Researcher: The target is UPF0251 protein AW736_09275 from Verrucomicrobiota: MPRPTCPRRITHQPPSDYFKPAGIPLRDLQEIELAADEMEAIRLADAEDLYHTEAARRMRVSRQTFDRIVRRARQKIAQALAGGQALKILRPLKME

The starting antibody Fv is: VH: QVQLQQSGAELVKPGASVKLSCKASGYTFTKYAIQWVKQRPGQGLEWIGEIWVKSVFTNYNQKFKGKATLTVDTSSSTAYMQLSSLTSEDSAVYYCANSGDYIMYWGQGTTLTVSS VL: DVVMTQTPLSLPVSLGDQASISCRSSQSLLSGDGSSYLHWYLQKPGQSPKLLIYKASNRFSGVPDRFSGSGSGTDFTLKISRVEAEDLGVYFCSQDFGLTTTFGGGTKLEIK

Predicted complex (target, then binder):
Amino acid sequence: MPRPTCPRRITHQPPSDYFKPAGIPLRDLQEIELAADEMEAIRLADAEDLYHTEAARRMRVSRQTFDRIVRRARQKIAQALAGGQALKILRPLKME
Amino acid sequence: QVQLQQSGAELVKPGASVKLSCKASGYTFTKYAIQWVKQRPGQGLEWIGEIWVKSVFTNYNQKFKGKATLTVDTSSSTAYMQLSSLTSEDSAVYYCANSGDYIMYWGQGTTLTVSS
Amino acid sequence: DVVMTQTPLSLPVSLGDQASISCRSSQSLLSGDGSSYLHWYLQKPGQSPKLLIYKASNRFSGVPDRFSGSGSGTDFTLKISRVEAEDLGVYFCSQDFGLTTTFGGGTKLEIK
């Protein structure tokens, strides 16, 4: 499982975007990690309701790659909601 | 009913700039992109770039970066293309067209002639 | 950039003949939704281009049913079952699936 190598630097910051279900005990809470590109794809396609052509070009990926990223992101979000799991939105590993 | 009405023919001198317009009607201007395409006499179609109207996101053919600048005025449903530092290589017909995931309707074209 | 290659460059026909125009892309245009993002346009003499076929096989509004498109991925064909005088002009394929939009070089349909 890939994991951000957010530094063990003294200035390491916790993830900024974390969503969790109410009413599930903390000890039972599992996380699904949503990568930065997955979050961006959902934001462009579903929150902004853009044509996938525009969204893909903004992200500098092929339409085929964009469609794969957004499909995976939707599946992860659905899994978290259906299974009562937390979503942890990762920051990019490097500044783009 | 969808119309893209382009500005009239231009005759300009080398080194000048020109701003071509494309007025849209018959559809929701902000939901789509405006594409710009060059066609030299007797030749094929060359994509210049696009502007997605609502977001004002532009995407250019690398060949035309620095040559073309795309803008929109949503209050008048008009798209513009400015061409700078004109040379005889810029003499062509220029089309605007609207698009979502593909180009749907084309304007009538604007003929630009760059002549000393 | 996705290179679009059309053949033939010129296609002389007699009225009433079937015509077939080929377009090949340097990269697959097949989307995960099952559609190929390849489009066909006709530019009649002295006119702007007009959309004929979108997503490989869908006729645009008002396009006669003698026009049909087929193919997937990288190889595409436009067919005209019975050529009429109004069908003469230059046919272009186009893709907008990549990071840029590109056109084929065109196929001129003309009378023998």
């Amino acid at each position: 499982m890939p994991r951000p190598t957010c530094p063990r630097r003294i200035t390491h910051q916790p993830p900024s975007d974390y969503f969790k279900p109410a009413g599930i005990p903390l000890r039972d809470l599992q996380e699904i990690e949503l990568a930065a590109d997955e979050m961006e794809a959902i934001r462009l396609a579903d929150a902004e309701d853009l044509y996938h052509t525009e969204a893909a070009r903004r992200m500098r990926v092929s339409r085929q790659t964009f469609d794969r990223i957004v499909r995976r992101a939707r599946q992860k979000i659905a899994q978290a909601l259906a299974g009562g799991q937390a979503l942890k939105i990762l920051r990019p590993l490097k500044m783009e | 009913q969808v119309q893209l009405q382009q500005s009239g023919a231009e005759l300009v001198k080398p080194g000048a700039s020109v701003k071509l317009s494309c007025k849209a009607s018959g559809y929701t201007f902000t939901k789509y992109a405006i594409q710009w395409v060059k066609q030299r006499p007797g030749q094929g179609l060359e994509w210049i770039g696009e502007i997605w109207v609502k977001s004002v996101f532009t995407n250019y053919n690398q060949k035309f970066k620095g040559k073309a600048t795309l803008t929109v005025d949503t209050s008048s449903s008009t798209a513009y293309m400015q061409l700078s530092s004109l040379t005889s290589e810029d003499s062509a017909v220029y089309y605007c067209a609207n698009s979502g995931d593909y180009i749907m309707y084309w304007g009538q074209g604007t003929t630009l002639t760059v002549s000393s | 950039d996705v290179v679009m290659t059309q053949t033939p460059l010129s296609l002389p026909v007699s009225l009433g003949d079937q015509a077939s125009i080929s377009c090949r892309s340097s990269q697959s245009l097949l989307s995960g939704d099952g559609s190929s993002y390849l489009h066909w346009y006709l530019q009649k003499p002295g006119q702007s281009p007009k959309l004929l076929i979108y997503k490989a096989s869908n006729r645009f509004s008002g396009v006669p049913d003698r026009f049909s498109g087929s193919g997937s991925g990288t190889d595409f064909t436009l067919k005209i079952s019975r050529v009429e005088a109004e069908d003469l002009g230059v046919y272009f394929c186009s893709q907008d699936f990549g990071l840029t939009t590109t056109f084929g070089g065109g196929t001129k349909l003309e009378i023998k």

Where do they meet?

Modeller: On a mostly helical patch of the target. I label binder residues VH or VL and leave target residues without a chain label; numbering is sequential along each chain. VH E50 forms a salt bridge with R57, which also hydrogen-bonds to CDR-L3, and VH D101 pairs with R63. Aromatic side chains from both chains pack around them. All structures and outcomes here come from computation, not from measurement.

Researcher: What does VL D96L do?

Modeller: This CDR-L3 aspartate hydrogen-bonds to R57 through its backbone. With leucine, the modelled interface improves, and the edit is kept. The backbone bond remains, so the contacts don't explain the gain; perhaps an uncharged side chain is easier to bury here.

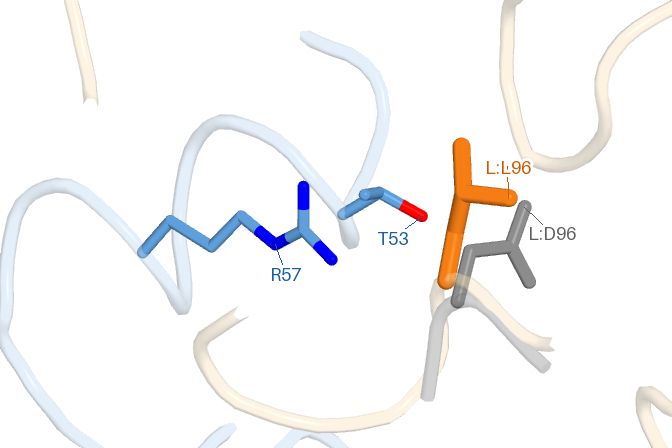
VL D96L beside target T53 and R57, with the old side chain gray, the new one orange and target residues blue. Each close-up shows one of several predicted models, with close polar atoms joined by dashes; a bond that most other predictions lack is treated as absent in the text.

Researcher: And adding VH G100S + VL S28N + VL T100A?

Modeller: VH G100 in CDR-H3 grazes Y51 and T53, VL S28 in CDR-L1 grazes Q64, and the VL T100 backbone hydrogen-bonds to R57. This variant outperforms the best design so far in silico, so all three edits carry forward. The serine packs against Y51, the asparagine against Q64, and VL L96 now against T53, while the alanine loses the R57 bond. Closer packing may outweigh that loss, but no single edit can be credited.

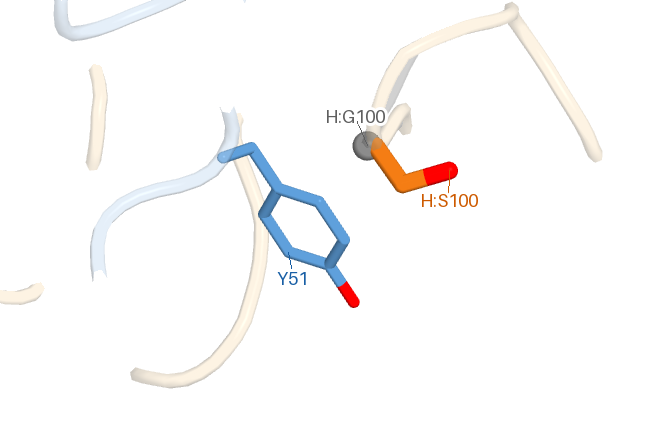
VH G100S beside target Y51.

Researcher: What about VH W52L?

Modeller: The tryptophan, in CDR-H2, lies against Y51, T53 and E54. The modelled interface deteriorates sharply. Leucine touches E54 and R58 instead, and although new hydrogen bonds appear elsewhere, VH S55 loses its bond to E54 and VH F57 its packing with R57. Leucine is probably too small to replace the broad ring.

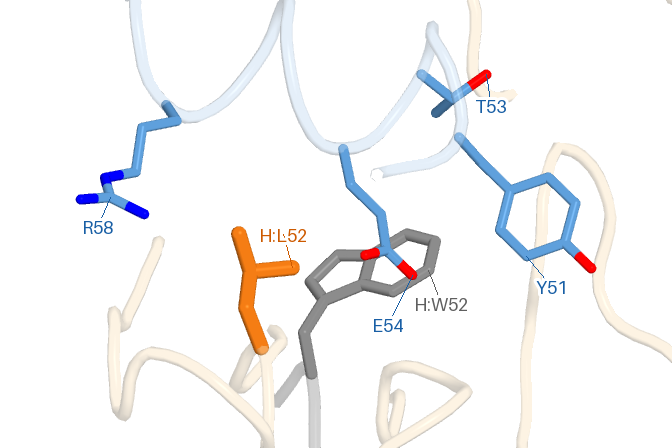
VH W52L with target Y51, T53, E54 and R58.

Researcher: How does VH D101A fare?

Modeller: Besides its salt bridge with R63, this CDR-H3 aspartate rests against Y51 and hydrogen-bonds to the side chain and backbone of T53. Alanine underperforms badly in silico, and no reliable binding arrangement is predicted. The likely reason is that a methyl group cannot supply those polar bonds.

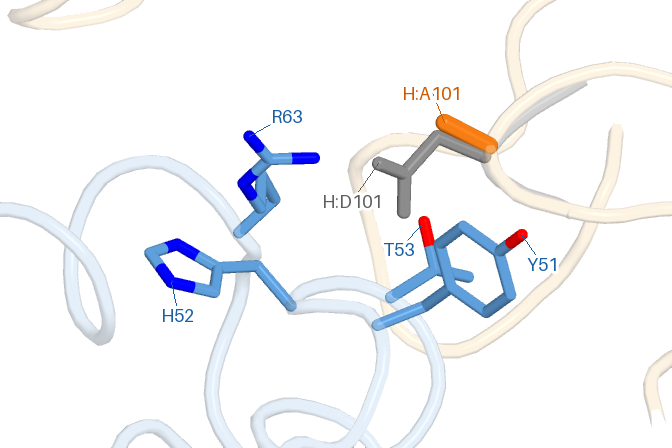
VH D101A laid onto the earlier design's pose, with target Y51, H52, T53 and R63.

Researcher: And VH F57L?

Modeller: This CDR-H2 phenylalanine packs against R57 and R58. The edit makes the modelled interface deteriorate greatly. Leucine still reaches both arginines, but packing is lost between VH E50 and R57 and between VH W52 and Y51, which VH K31 now touches. A flat ring may suit the arginines better and help hold its neighbours in place.

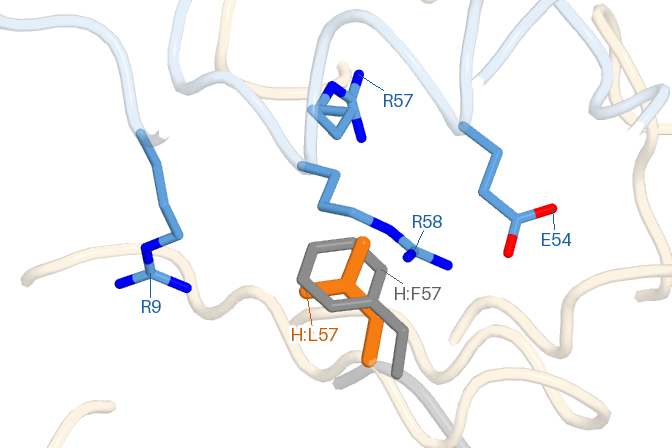
VH F57L with target R9, E54, R57 and R58.

Researcher: What happens with VL F97Y?

Modeller: The phenylalanine, in CDR-L3, sits against R63 and Q64 and shares a backbone-to-backbone hydrogen bond with R63. Tyrosine underperforms in silico. It keeps the packing but loses that bond, and VL L96 comes away from T53. Accommodating the hydroxyl may displace the loop.

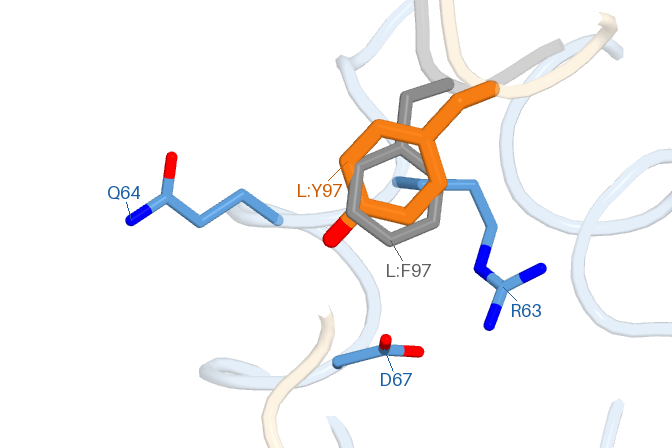
VL F97Y with target R63, Q64 and D67.

Researcher: And VL L99Y, in the same loop?

Modeller: The leucine lies against target loop residues R60 and V61. Here the modelled interface deteriorates. Tyrosine retains R60 and makes a backbone hydrogen bond to R57, but loses V61, which the aliphatic leucine probably fits better.

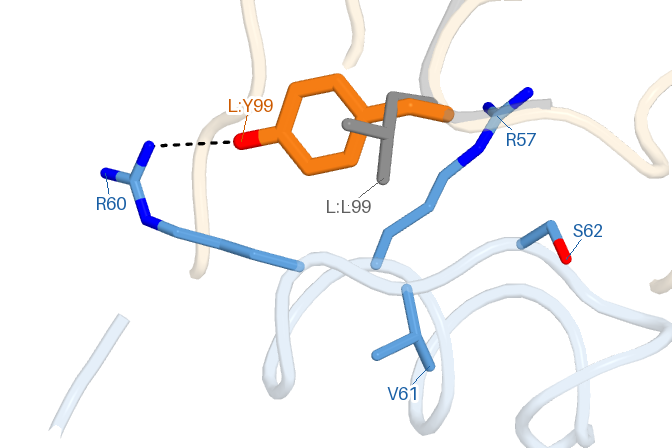
VL L99Y with target R57, R60, V61 and S62.

Researcher: What about VH E50L + VH S100D + VL G98N?

Modeller: VH E50 pairs with R57, VH S100 touches Y51, and the VL G98 backbone hydrogen-bonds to R57. The combination underperforms by a wide margin in silico, with no dependable pose. Losing the salt bridge is a plausible cause, though the edits cannot be separated.

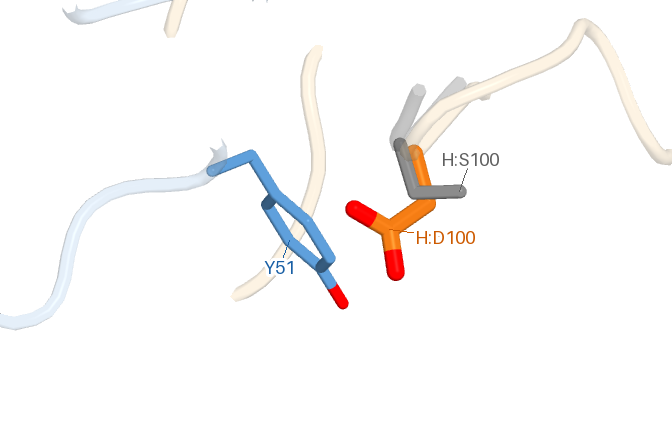
VH S100D laid onto the earlier design's pose, with target Y51.

Researcher: What does VH D101Y give?

Modeller: The aspartate engages Y51, T53 and R63. With tyrosine, the modelled interface deteriorates severely, and the Fv's placement is uncertain. A hydroxyl on a bulky ring apparently cannot stand in for a compact, charged carboxylate.

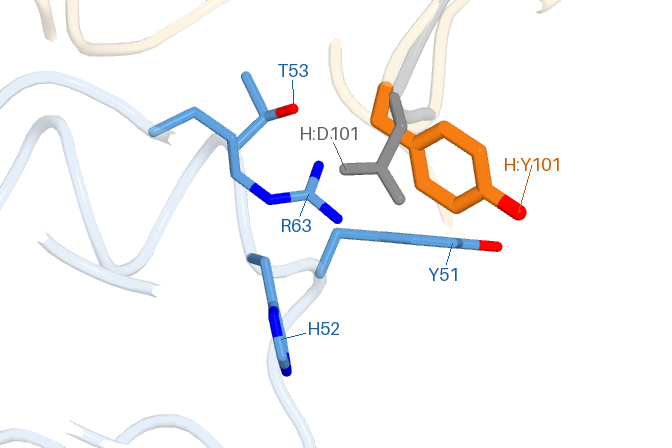
VH D101Y laid onto the earlier design's pose, with target Y51, H52, T53 and R63.

Researcher: And VL Y37G?

Modeller: This CDR-L1 tyrosine packs against R63. Glycine outperforms it in silico and joins the best design so far. It makes no stable target contact itself, but the hydrogen bond to D67 passes from VL S31 to the VL G32 backbone. Removing the ring may let the loop settle more favorably.

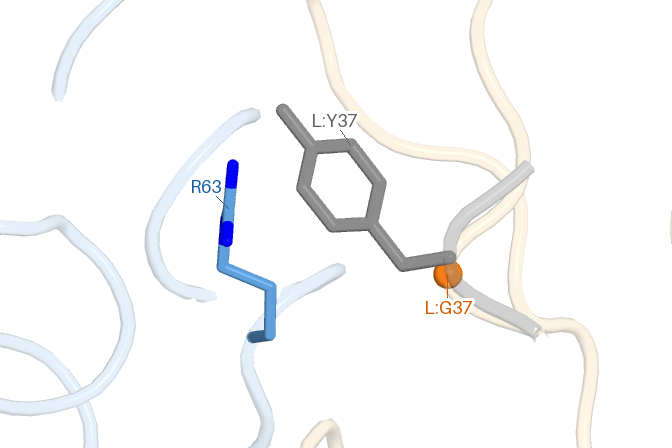
VL Y37G beside target R63.

Researcher: How about VH N59Q + VH S100I + VL S31I?

Modeller: VH S100 packs against Y51, while VH N59 only brushes R57 and R60, and VL S31 now brushes R63 and D67. The modelled interface deteriorates steeply, leaving no trustworthy pose. The isoleucines may crowd places where serine fits, but the cause is unresolved.

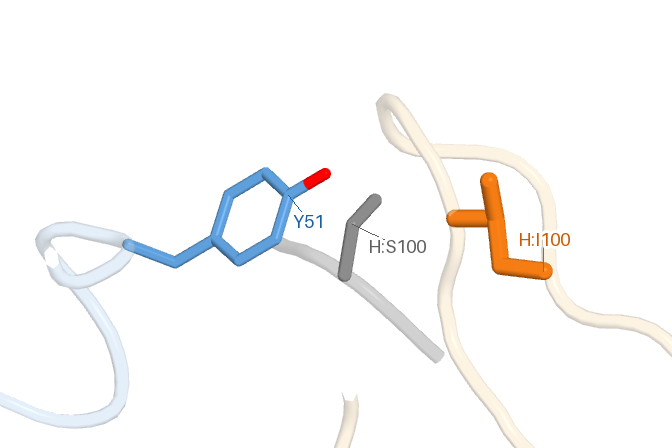
VH S100I laid onto the earlier design's pose, with target Y51.

Researcher: And VH D101F?

Modeller: The aspartate still touches Y51 and bonds to T53 and R63. In silico, phenylalanine underperforms heavily, and the complex cannot be predicted with confidence. Since alanine and tyrosine behave alike, the missing carboxylate is a likelier explanation than size alone.

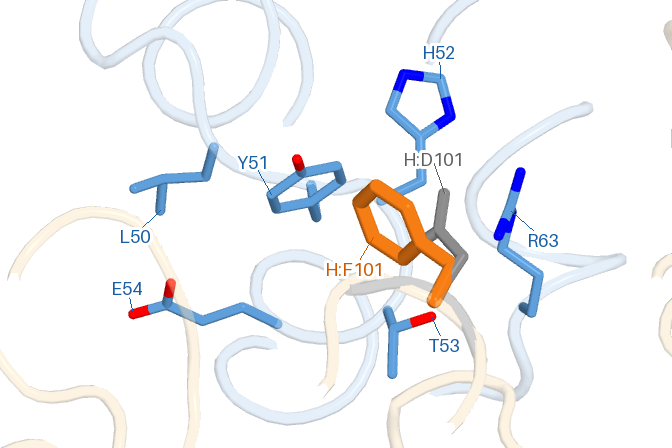
VH D101F laid onto the earlier design's pose, with target residues including Y51, T53 and R63.

Researcher: What does VL L96F change?

Modeller: The leucine touches T53, and its backbone bonds to R57. The modelled interface holds about level, so leucine stays. Phenylalanine makes the same contacts, suggesting room for either hydrophobic side chain.

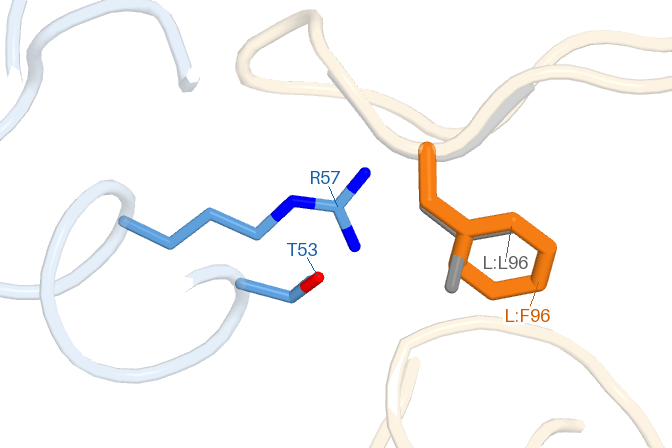
VL L96F with target T53 and R57.

Researcher: And VH F57Y + VL L30V + VL G98P?

Modeller: VH F57 now lies against E54, R57 and R58, VL L30 skims Q64, and the VL G98 backbone bonds to R57. This variant underperforms greatly in silico. The Fv shifts: tyrosine meets R9 and R58, proline meets C6, and VH K54 pairs with D49, while VH Y32, VH W52 and VH S100 lose their packing with Y51. Proline might distort CDR-L3, but any of the edits could contribute.

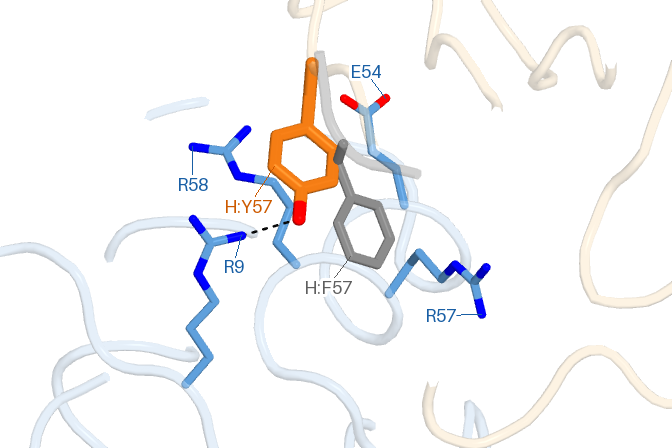
VH F57Y with target R9, E54, R57 and R58.

Researcher: What about VH F57I?

Modeller: It replaces the same ring over E54, R57 and R58. The modelled interface deteriorates. Isoleucine keeps only R58, and VH S55 loses its hydrogen bond to that arginine. As with leucine, a branched side chain seems a poor substitute for an aromatic face.

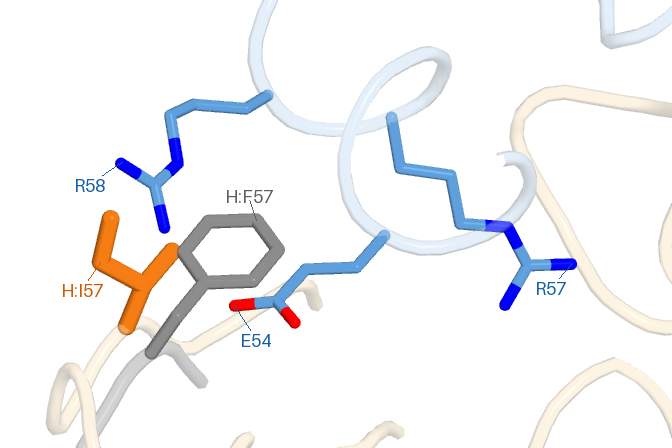
VH F57I with target E54, R57 and R58.

Researcher: And VH E50W + VH F57K + VH N59Q?

Modeller: All three original residues border R57: the glutamate pairs with it, the phenylalanine packs against it, and the asparagine lightly touches it. The variant underperforms severely in silico and has no reliable pose. Removing an acid and adding a positive charge beside arginines is probably unfavorable, though neither effect is isolated.

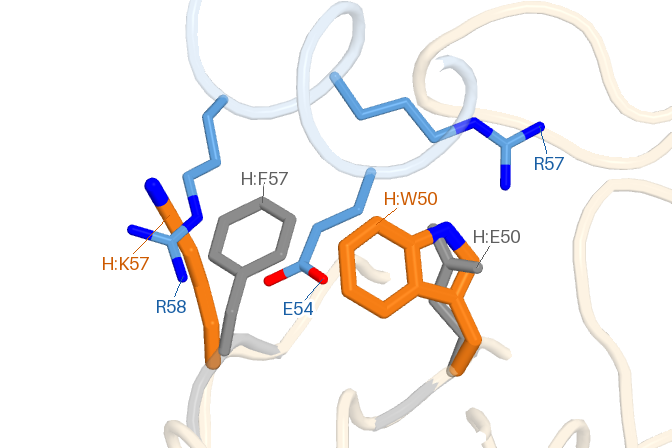
VH F57K + VH E50W laid onto the earlier design's pose, with target E54, R57 and R58.

Researcher: Which design comes out best overall?

Modeller: The one carrying VH G100S + VL S28N + VL Y37G + VL D96L + VL T100A. It far outperforms the start in silico, with a confidently predicted interface. Its sequence is: VH: QVQLQQSGAELVKPGASVKLSCKASGYTFTKYAIQWVKQRPGQGLEWIGEIWVKSVFTNYNQKFKGKATLTVDTSSSTAYMQLSSLTSEDSAVYYCANSSDYIMYWGQGTTLTVSS VL: DVVMTQTPLSLPVSLGDQASISCRSSQNLLSGDGSSGLHWYLQKPGQSPKLLIYKASNRFSGVPDRFSGSGSGTDFTLKISRVEAEDLGVYFCSQLFGLATTFGGGTKLEIK

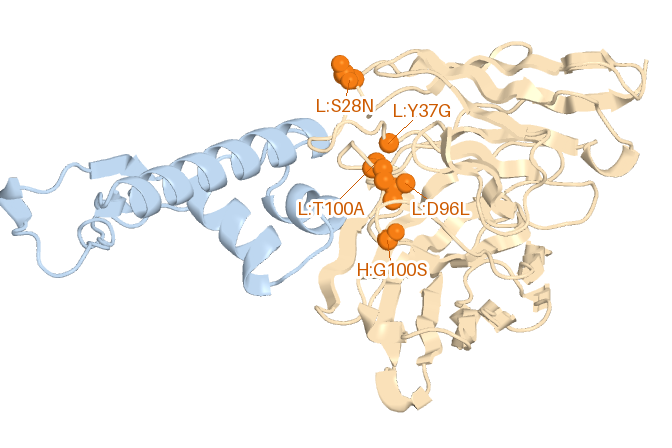
The final complex, with the target pale blue, the binder pale orange and side chains that differ from the start as orange spheres.

Researcher: So what does this target want from a binder?

Modeller: The predictions favor acids facing its arginines: aspartate at VH 101 for R63 and T53, and probably glutamate at VH 50 for R57, although that position changes only in combinations. They also favor tryptophan at VH 52 across Y51, T53 and E54, and phenylalanine at VH 57 against R57 and R58.

In CDR-L3, they favor a hydrophobic residue at VL 96, phenylalanine at VL 97 and leucine at VL 99, with backbone bonds to R57 and R63. Glycine is preferred to tyrosine at VL 37. Support for serine at VH 100, asparagine at VL 28 and glycine at VL 98 comes only from combined edits.

They argue against removing those acids, exchanging the CDR-H2 rings for aliphatic side chains, or placing tyrosine at VL 97 or VL 99.